The target is the dinitrogenase iron-molybdenum cofactor biosynthesis protein from Caldicellulosiruptor.

Target sequence: MKRKRVAIATSDGKLVNRHFGNSGNFLIVDLFDDGSCDLICVREFKDQENETCSSQQKMEKRVEMLRDCDVIIANKVGLCALEKLSDKIVLERHGFVKDAIKEVLDLFMT

Starting binder, a nanobody numbered sequentially along its chain: QVQLQESGGGLVQPGGSLRLSCAASGFTVGDYNMSWVRQAPGEGREWVSTIFGNRGFTYYADSVEGRFTIARDNVKNTLYLLMDSLKSDDTAVYYCARTRGFRSANRALYWGQGTQVTVSS

Co-folded model of the target and the binder:
Amino acid sequence: MKRKRVAIATSDGKLVNRHFGNSGNFLIVDLFDDGSCDLICVREFKDQENETCSSQQKMEKRVEMLRDCDVIIANKVGLCALEKLSDKIVLERHGFVKDAIKEVLDLFMT
Amino acid sequence: QVQLQESGGGLVQPGGSLRLSCAASGFTVGDYNMSWVRQAPGEGREWVSTIFGNRGFTYYADSVEGRFTIARDNVKNTLYLLMDSLKSDDTAVYYCARTRGFRSANRALYWGQGTQVTVSS
Repeated sequence: MKRKRVAIATSDGKLVNRHFGNSGNFLIVDLFDDGSCDLICVREFKDQENETCSSQQKMEKRVEMLRDCDVIIANKVGLCALEKLSDKIVLERHGFVKDAIKEVLDLFMT
Repeated sequence: QVQLQESGGGLVQPGGSLRLSCAASGFTVGDYNMSWVRQAPGEGREWVSTIFGNRGFTYYADSVEGRFTIARDNVKNTLYLLMDSLKSDDTAVYYCARTRGFRSANRALYWGQGTQVTVSS
């Protein structure tokens, strides 16, 4: 059974409502070609206020920590992030997480 | 051994409310993805709602969004479905299930026996 791993930038699990480069949470789901999906975990990214990390460094940390993912779904993805995610399917969406997941399932099953 | 037992179904008028309960044993409901699934006469199973892991993220089918609420009580080890604004289309046997996520109700490892909800029109 083929699997696609999806990372979704969301603060509440309900809406696709975060920018990729500064999202504090990514919901991780595995989608299967029989139309089923598994809810795997929430990967948390904490950016401490007293750190000197640049916006570029924060974005690159997220790219590295999500390298096992095939699909990225976020409200916005900056140009620099898109270049570093070129091996992945990247979708800019807003609205319900369940609808974004259904869209990926429909593409995966066709 | 894992067991799930639904209760709280019954006959209700349109616009009414019910609370379904699912008592679980053999595992802790808060450690797993738990779902409600329903089956109307002559129909296939329809996923209704899921509550996900320790974060308590909740997901609902479009047909029940805004009317139904999934909840759990980890002390009583019980899953709930609070059903408001009931319609005749909600008439079904409701099953509690331990699932891997939403849209995977047909792959649930454990099911209860079901509780009948009937909404008279």

Every structure and binding outcome here is a computed prediction, and none is a measurement.

## Candidate 1: methionine at 33

With methionine in place of Asn33, in the binder's CDR1 loop, predicted binding is reduced. The asparagine only grazes the target's Leu39. A hydrophobic side chain might seem a natural partner for leucine, but the candidate has no reliable bound structure, so the cause of the loss is unclear. The starting design remains the running best.

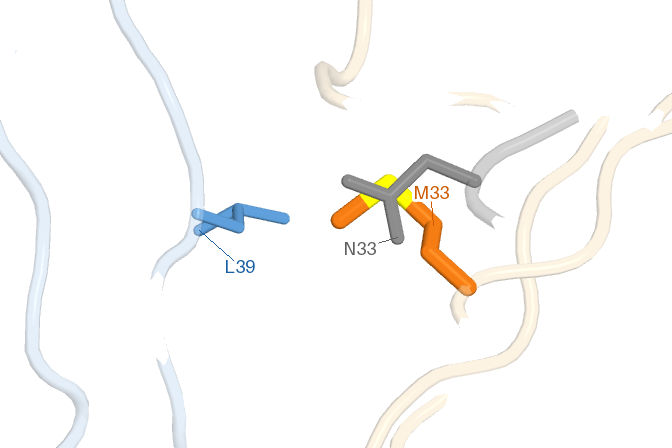
Methionine in place of Asn33 near target Leu39, with the old side chain gray, the new one orange and the target blue. In every panel, a dashed line is a polar contact in that particular model; a bond that most other predictions lack is treated as absent in the text.

## Candidate 2: isoleucine at 101

Isoleucine in place of Gly101, in CDR3, underperforms the running best in silico. The glycine lightly touches target Cys37 and Leu39, and the altered binder cannot be placed with confidence. Glycine needs little room and allows unusual backbone angles, and a branched side chain may forfeit either advantage.

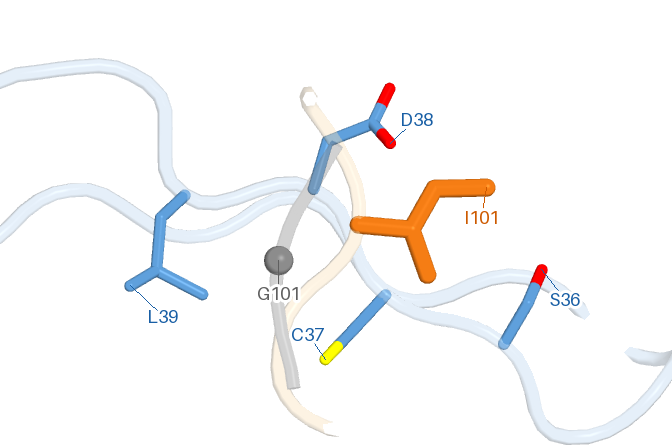
Isoleucine in place of Gly101, beside target Ser36 through Leu39.

## Candidate 3: tyrosine at 107

Tyrosine in place of Arg107, also in CDR3, is computed to be unfavorable. The arginine forms a salt bridge with target Asp34. Tyrosine's contacts are uncertain, but a neutral ring cannot preserve that charge pairing, which may explain the decline.

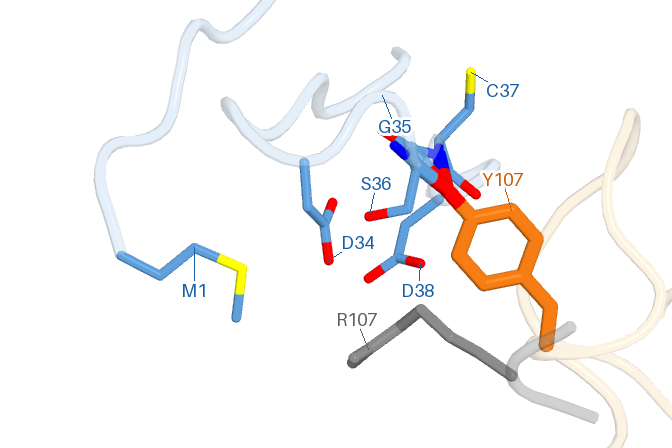
Tyrosine in place of Arg107, with target residues including Asp34, Ser36 and Asp38.

## Candidate 4: aspartate at 57

The candidate with aspartate in place of Phe57, in CDR2, is expected to be a weaker binder. The phenylalanine ring lies against target Asp12, Gly13 and Val42, and no dependable complex emerges without it. Aspartate offers much less packing surface, and its charge may also be repelled by Asp12.

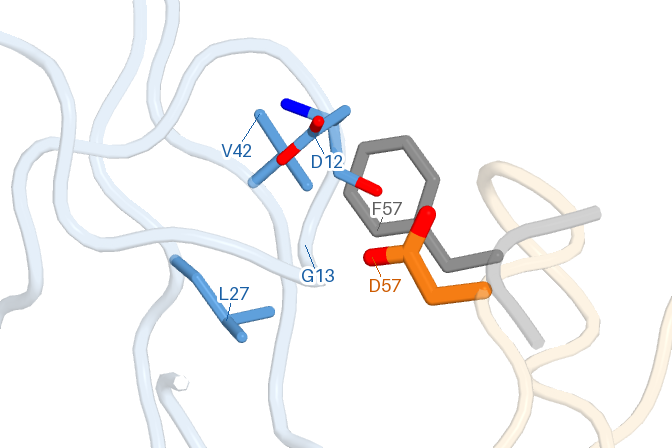
Aspartate in place of Phe57, near target Asp12, Gly13, Leu27 and Val42.

## Candidate 5: aspartate at 102

Aspartate in place of Phe102, in CDR3, is inferior by the score. The ring nestles against target Leu39, Lys98 and Ile101, a largely nonpolar setting, since even lysine has a long hydrocarbon stem. The new arrangement is unresolved, but a small charged group that prefers water is probably a poor match for this patch.

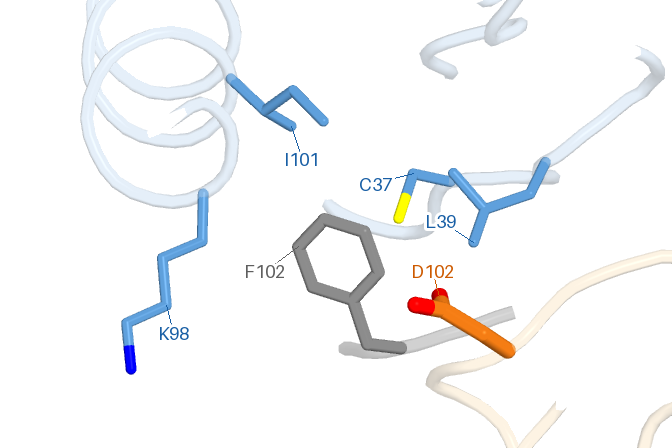
Aspartate in place of Phe102, among target Cys37, Leu39, Lys98 and Ile101.

## Candidate 6: tryptophan at 101

Tryptophan in place of Gly101 reduces predicted binding. The glycine's slight contact with target Cys37 and Leu39 gives way to a complex too uncertain to interpret. Together with the isoleucine result, this suggests that CDR3 needs compactness or flexibility here. Sparse contact does not necessarily mean there is space to fill.

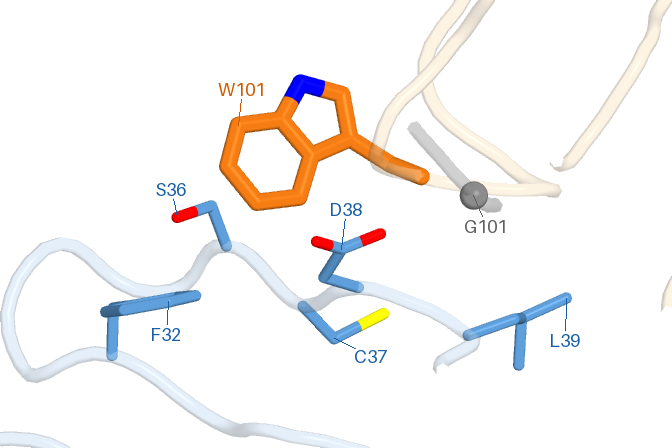
Tryptophan in place of Gly101, with target Phe32 and Ser36 through Leu39.

## Candidate 7: replacements at 57, 101 and 102

This candidate combines tryptophan in place of Phe57, arginine in place of Gly101 and tyrosine in place of Phe102, and it underperforms in silico. The original rings cover separate target patches, one around Gly13 and Val42 and the other around Leu39 and Ile101. Both positions stay aromatic, yet no convincing binding mode is found. Losing the glycine is a plausible cause, given the earlier results, but the effects of the replacements cannot be separated.

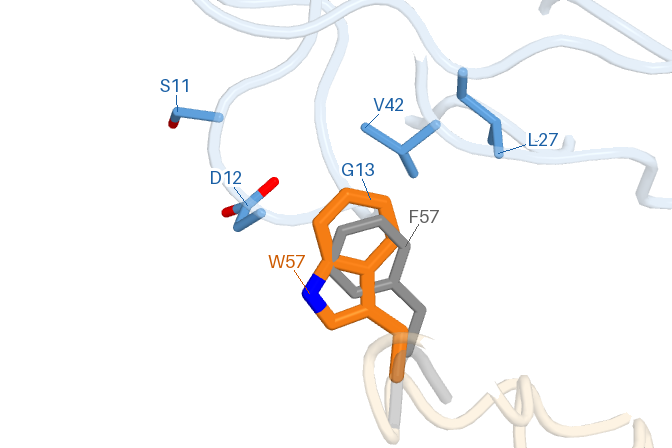
Tryptophan in place of Phe57, near target Ser11, Asp12, Gly13, Leu27 and Val42.

## Candidate 8: replacements at 52, 59 and 104

Tyrosine in place of Phe52, threonine in place of Tyr59 and isoleucine in place of Ser104 are together computed to be unfavorable. In the binder's CDR2, Phe52 rests against target Leu27, Leu39, Ile40 and Cys41, while Tyr59 hydrogen-bonds to the backbone of target Gly13 and contacts both Gly13 and Leu39. Ser104, in CDR3, just brushes target Ser36 and Cys37. With the new contacts unknown, no single replacement can take the blame.

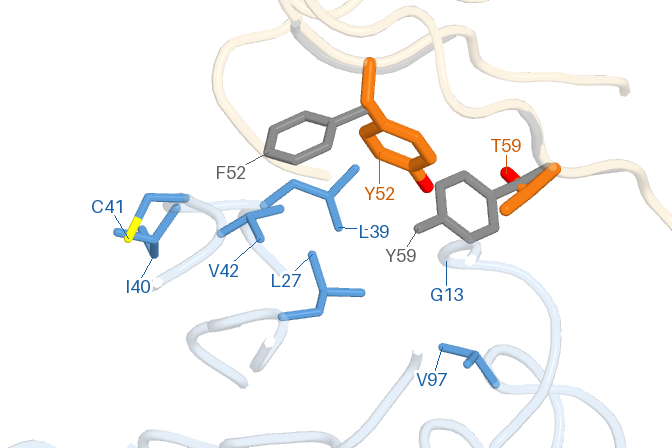
Tyrosine in place of Phe52 and threonine in place of Tyr59, overlaid on the earlier design's pose, with target residues including Gly13, Leu27 and Leu39.

## Candidate 9: serine at 50

Predicted binding is reduced with serine in place of Thr50, in CDR2. The threonine makes only marginal contact with target Leu39, and serine removes just a methyl group, yet the binder no longer has a well-defined position on the target. The contacts do not explain this result.

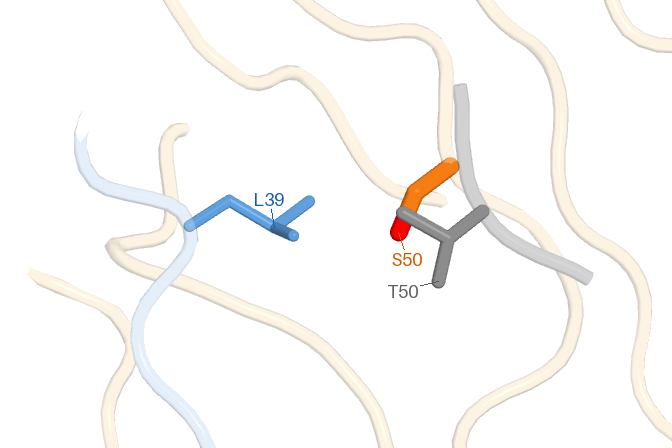
Serine in place of Thr50, near target Leu39.

## Candidate 10: methionine at 55

Methionine in place of Arg55, in CDR2, is expected to give a weaker binder. The arginine both leans on target Val42 and forms a salt bridge with target Glu44. Methionine could in principle supply the packing but not the charge, so the salt bridge is the likelier loss, though the modelled complex is too doubtful to confirm it.

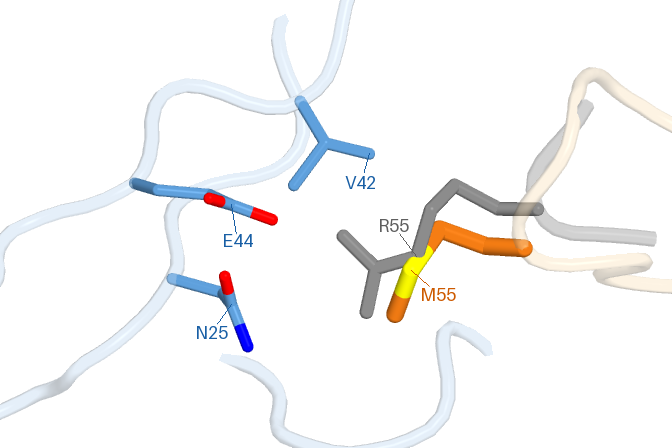
Methionine in place of Arg55, near target Asn25, Val42 and Glu44.

## Candidate 11: leucine at 100

With leucine in place of Arg100, in CDR3, the candidate is inferior by the score. The arginine lies against target Asp38 and pairs with its charge, while its backbone hydrogen-bonds to that of target Leu39. Leucine's placement is unreliable. It could in principle keep the backbone bond, but the arginine side chain may help hold the loop where that bond can form.

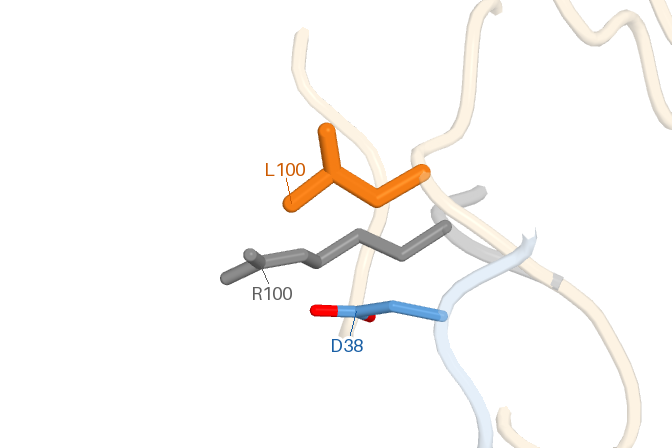
Leucine in place of Arg100, beside target Asp38.

## Candidate 12: arginine at 33

Arginine in place of Asn33 underperforms in silico. The asparagine's faint contact with target Leu39 is not succeeded by any trustworthy interface. Arginine and methionine differ in charge but are both long and flexible, so that shape may be what suits this CDR1 position poorly.

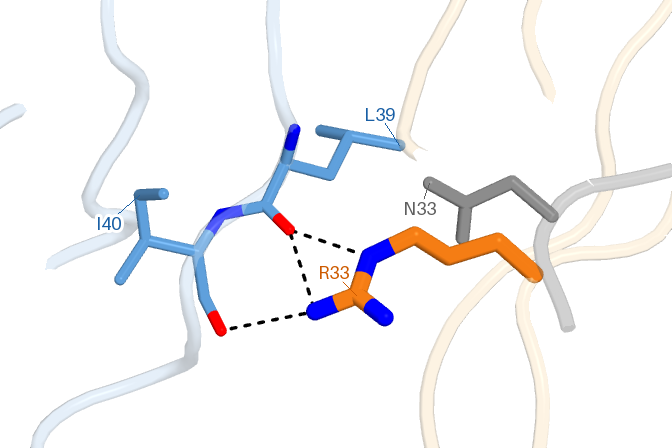
Arginine in place of Asn33, near target Leu39 and Ile40.

## Candidate 13: tryptophan at 59

Tryptophan in place of Tyr59 is computed to be unfavorable. Tyrosine combines packing against target Gly13 and Leu39 with a hydrogen bond to the Gly13 backbone. Where tryptophan would settle is unclear, but its ring is larger and its hydrogen-bond donor sits elsewhere, so it probably cannot do both jobs.

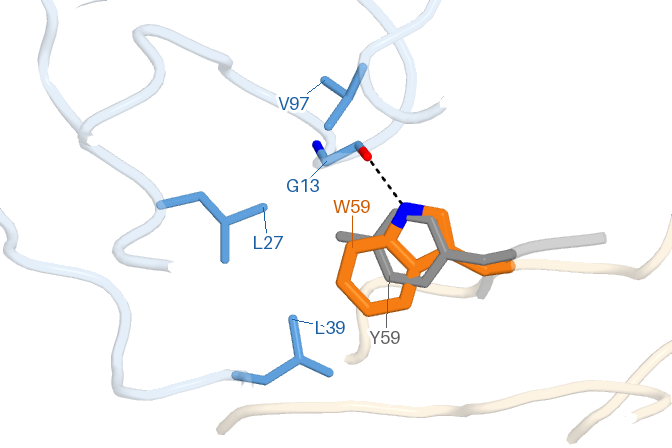
Tryptophan in place of Tyr59, among target Gly13, Leu27, Leu39 and Val97.

## Candidate 14: glycine at 57

A weaker binder is expected with glycine in place of Phe57. The ring that covers target Asp12, Gly13 and Val42 is gone, and the prediction offers no firm alternative. Glycine adds no charge, so lost packing is an explanation that fits both this result and the aspartate one.

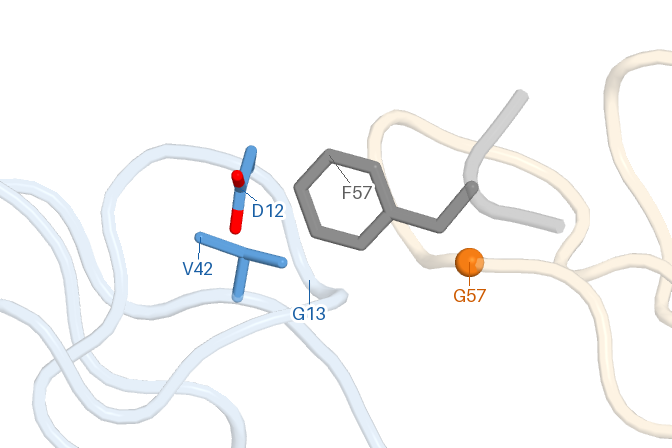
Glycine in place of Phe57, near target Asp12, Gly13 and Val42.

## Candidate 15: serine at 59

Serine in place of Tyr59 reduces predicted binding. The bound geometry is uncertain, but serine's hydroxyl probably falls short of the target's Gly13 backbone, and no ring remains to meet target Leu39. Neither a hydroxyl alone nor a larger aromatic seems to substitute for tyrosine. The starting design is still the running best.

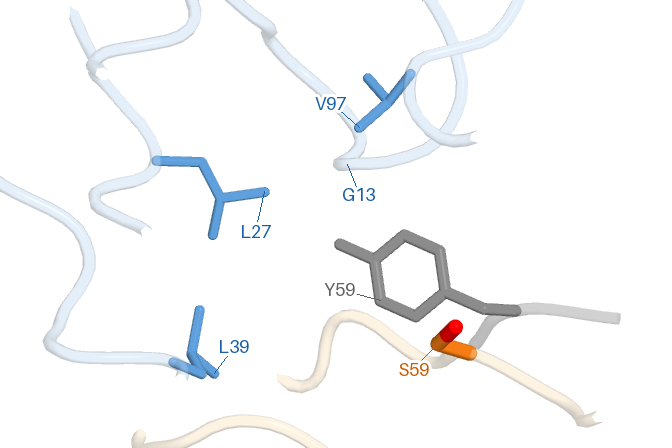
Serine in place of Tyr59, with target Gly13, Leu27, Leu39 and Val97.

## Candidate 16: replacements at 33, 104 and 109

This candidate combines histidine in place of Asn33, threonine in place of Ser104 and aspartate in place of Leu109, and it outperforms the running best in silico. All three replacements are carried forward.

Where asparagine only grazes target Leu39, histidine packs against it and hydrogen-bonds to its backbone. A compact polar ring may provide a fit that methionine and arginine cannot. In CDR3, Thr104 keeps serine's light touch on target Ser36 but not on Cys37, and neither residue at 109 makes lasting contact with the target.

Elsewhere, binder Asp62 is no longer close to target Asp99, which may relieve repulsion. However, the backbone of binder Tyr60 loses its hydrogen bond to target Lys98, and binder Arg100 stops packing against target Asp38. The histidine offers the most visible explanation for the gain, but it is not tested alone, so the credit belongs to the combination.

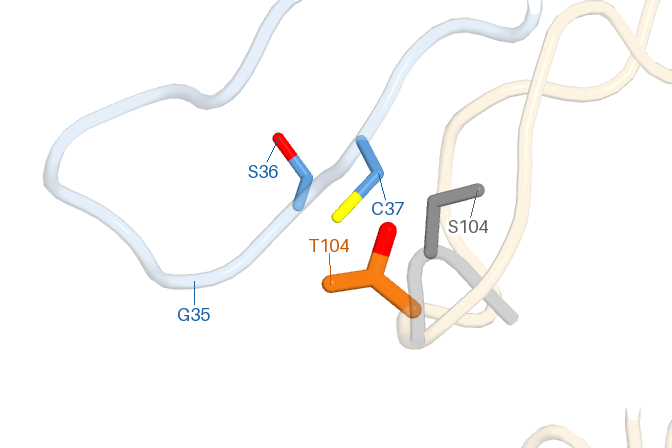
Threonine in place of Ser104, beside target Gly35, Ser36 and Cys37.

## Candidate 17: isoleucine at 105

With isoleucine in place of Ala105, in CDR3, predicted binding is greatly reduced relative to the new running best. The alanine has no consistent contact with the target, and the candidate yields no credible complex, so contacts do not account for the drop. One possibility is that the added bulk distorts the loop that presents the binder's Phe102 and Arg103. Alanine stays.

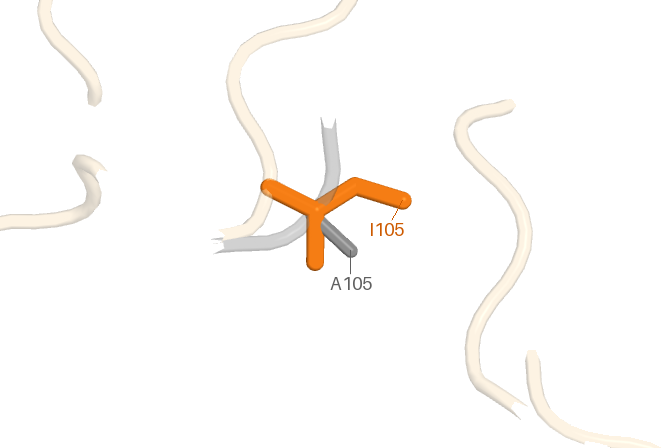
Isoleucine in place of Ala105, with no target residue near enough to be drawn.

## Candidate 18: serine at 52

Serine in place of Phe52, in CDR2, is far superior by the score, and this candidate becomes the running best. Before the replacement, the ring presses against target Leu27, Leu39, Cys41 and Val42, whereas serine merely skims Leu39.

Less contact thus accompanies a large predicted gain, which the contacts alone do not explain. Perhaps the ring crowds the interface, and a small side chain lets its neighbors settle more comfortably. The tyrosine in candidate 8 is compatible with that idea, although it comes with other replacements. A residue can touch a good deal of the target without helping.

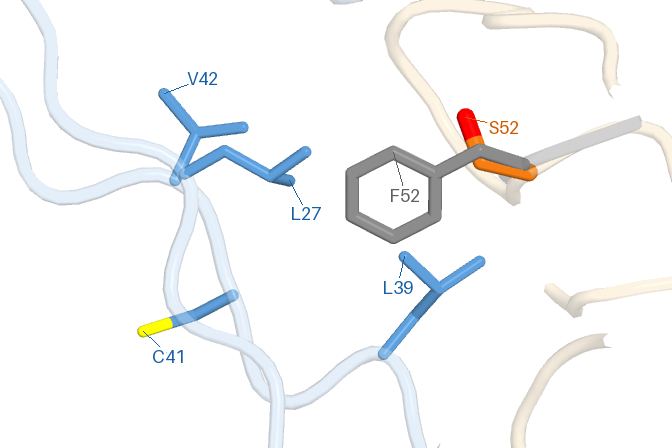
Serine in place of Phe52, near target Leu27, Leu39, Cys41 and Val42.

## Candidate 19: methionine at 103

Methionine in place of Arg103, in CDR3, underperforms in silico and is not kept. The arginine hydrogen-bonds to the backbone of target Gly35 and lies along target Cys37 and Leu105. Methionine retains the Cys37 contact but exchanges the others for packing against target Lys98, Ile101 and Lys102.

The changes spread. Binder Tyr60 regains its backbone hydrogen bond to target Lys98, binder Asp62 gains a salt bridge with target Lys102, and binder Phe102 reaches target Val29. Meanwhile, the binder's Phe57 and Tyr59 lose their packing against target Leu27 and Leu39, respectively, and its Phe102 loses a backbone-to-backbone hydrogen bond with target Cys37. The new contacts apparently do not repay the loss of that packing and of the bonds anchoring CDR3.

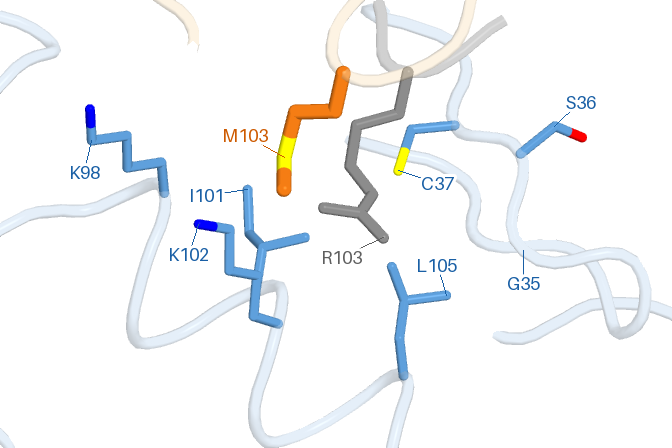
Methionine in place of Arg103, with target residues including Gly35, Cys37, Lys98, Ile101, Lys102 and Leu105.

## The resulting design

Candidate 18 is the best overall. It carries histidine in place of Asn33, serine in place of Phe52, threonine in place of Ser104 and aspartate in place of Leu109. It far outperforms the starting design in silico, although its interface is predicted with only moderate confidence.

Final sequence: QVQLQESGGGLVQPGGSLRLSCAASGFTVGDYHMSWVRQAPGEGREWVSTISGNRGFTYYADSVEGRFTIARDNVKNTLYLLMDSLKSDDTAVYYCARTRGFRTANRADYWGQGTQVTVSS

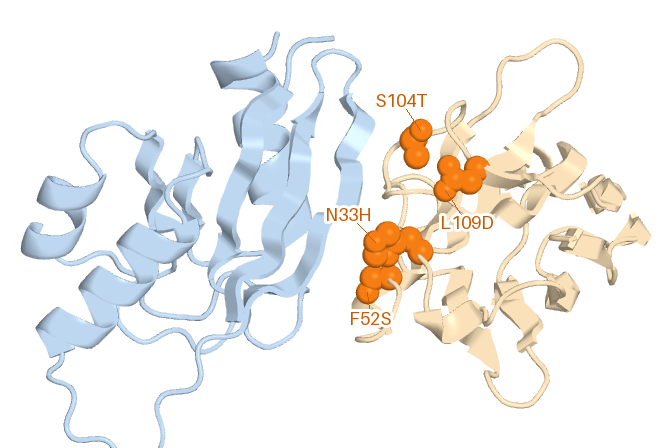
The whole final complex, with the target pale blue, the binder pale orange and the side chains that differ from the start as orange spheres.

## What this target wants from a binder

The predictions favor a binder that hydrogen-bonds to the backbone of the target strand containing Cys37 and Leu39 while covering the nonpolar surface beside it. The binder's His33 and the backbone of its Arg100 bond to target Leu39, and the backbone of its Phe102 bonds to target Cys37. For packing, the favored binder residues are phenylalanine at 102 against target Leu39 and Ile101, phenylalanine at 57 against target Asp12, Gly13 and Leu27, and tyrosine at 59, which meets target Leu39 and bonds to the Gly13 backbone.

Around this center, the predictions favor keeping arginine at binder positions 55, 100, 103 and 107. In the final model, Arg55 pairs with target Glu44, Arg103 bonds to the backbone of target Gly35, and Arg107 pairs with target Asp38. The framework's Asp62 and Glu65 both form salt bridges with target Lys98, though neither is tested by replacement.

The predictions also favor small side chains at some binder positions: serine at 52, glycine at 101 and alanine at 105. They argue against bulk at those sites, long flexible side chains at 33, trimming Thr50 to serine, exchanging the interface arginines for neutral residues, enlarging the ring at 59, and removing the rings at 57, 59 or 102.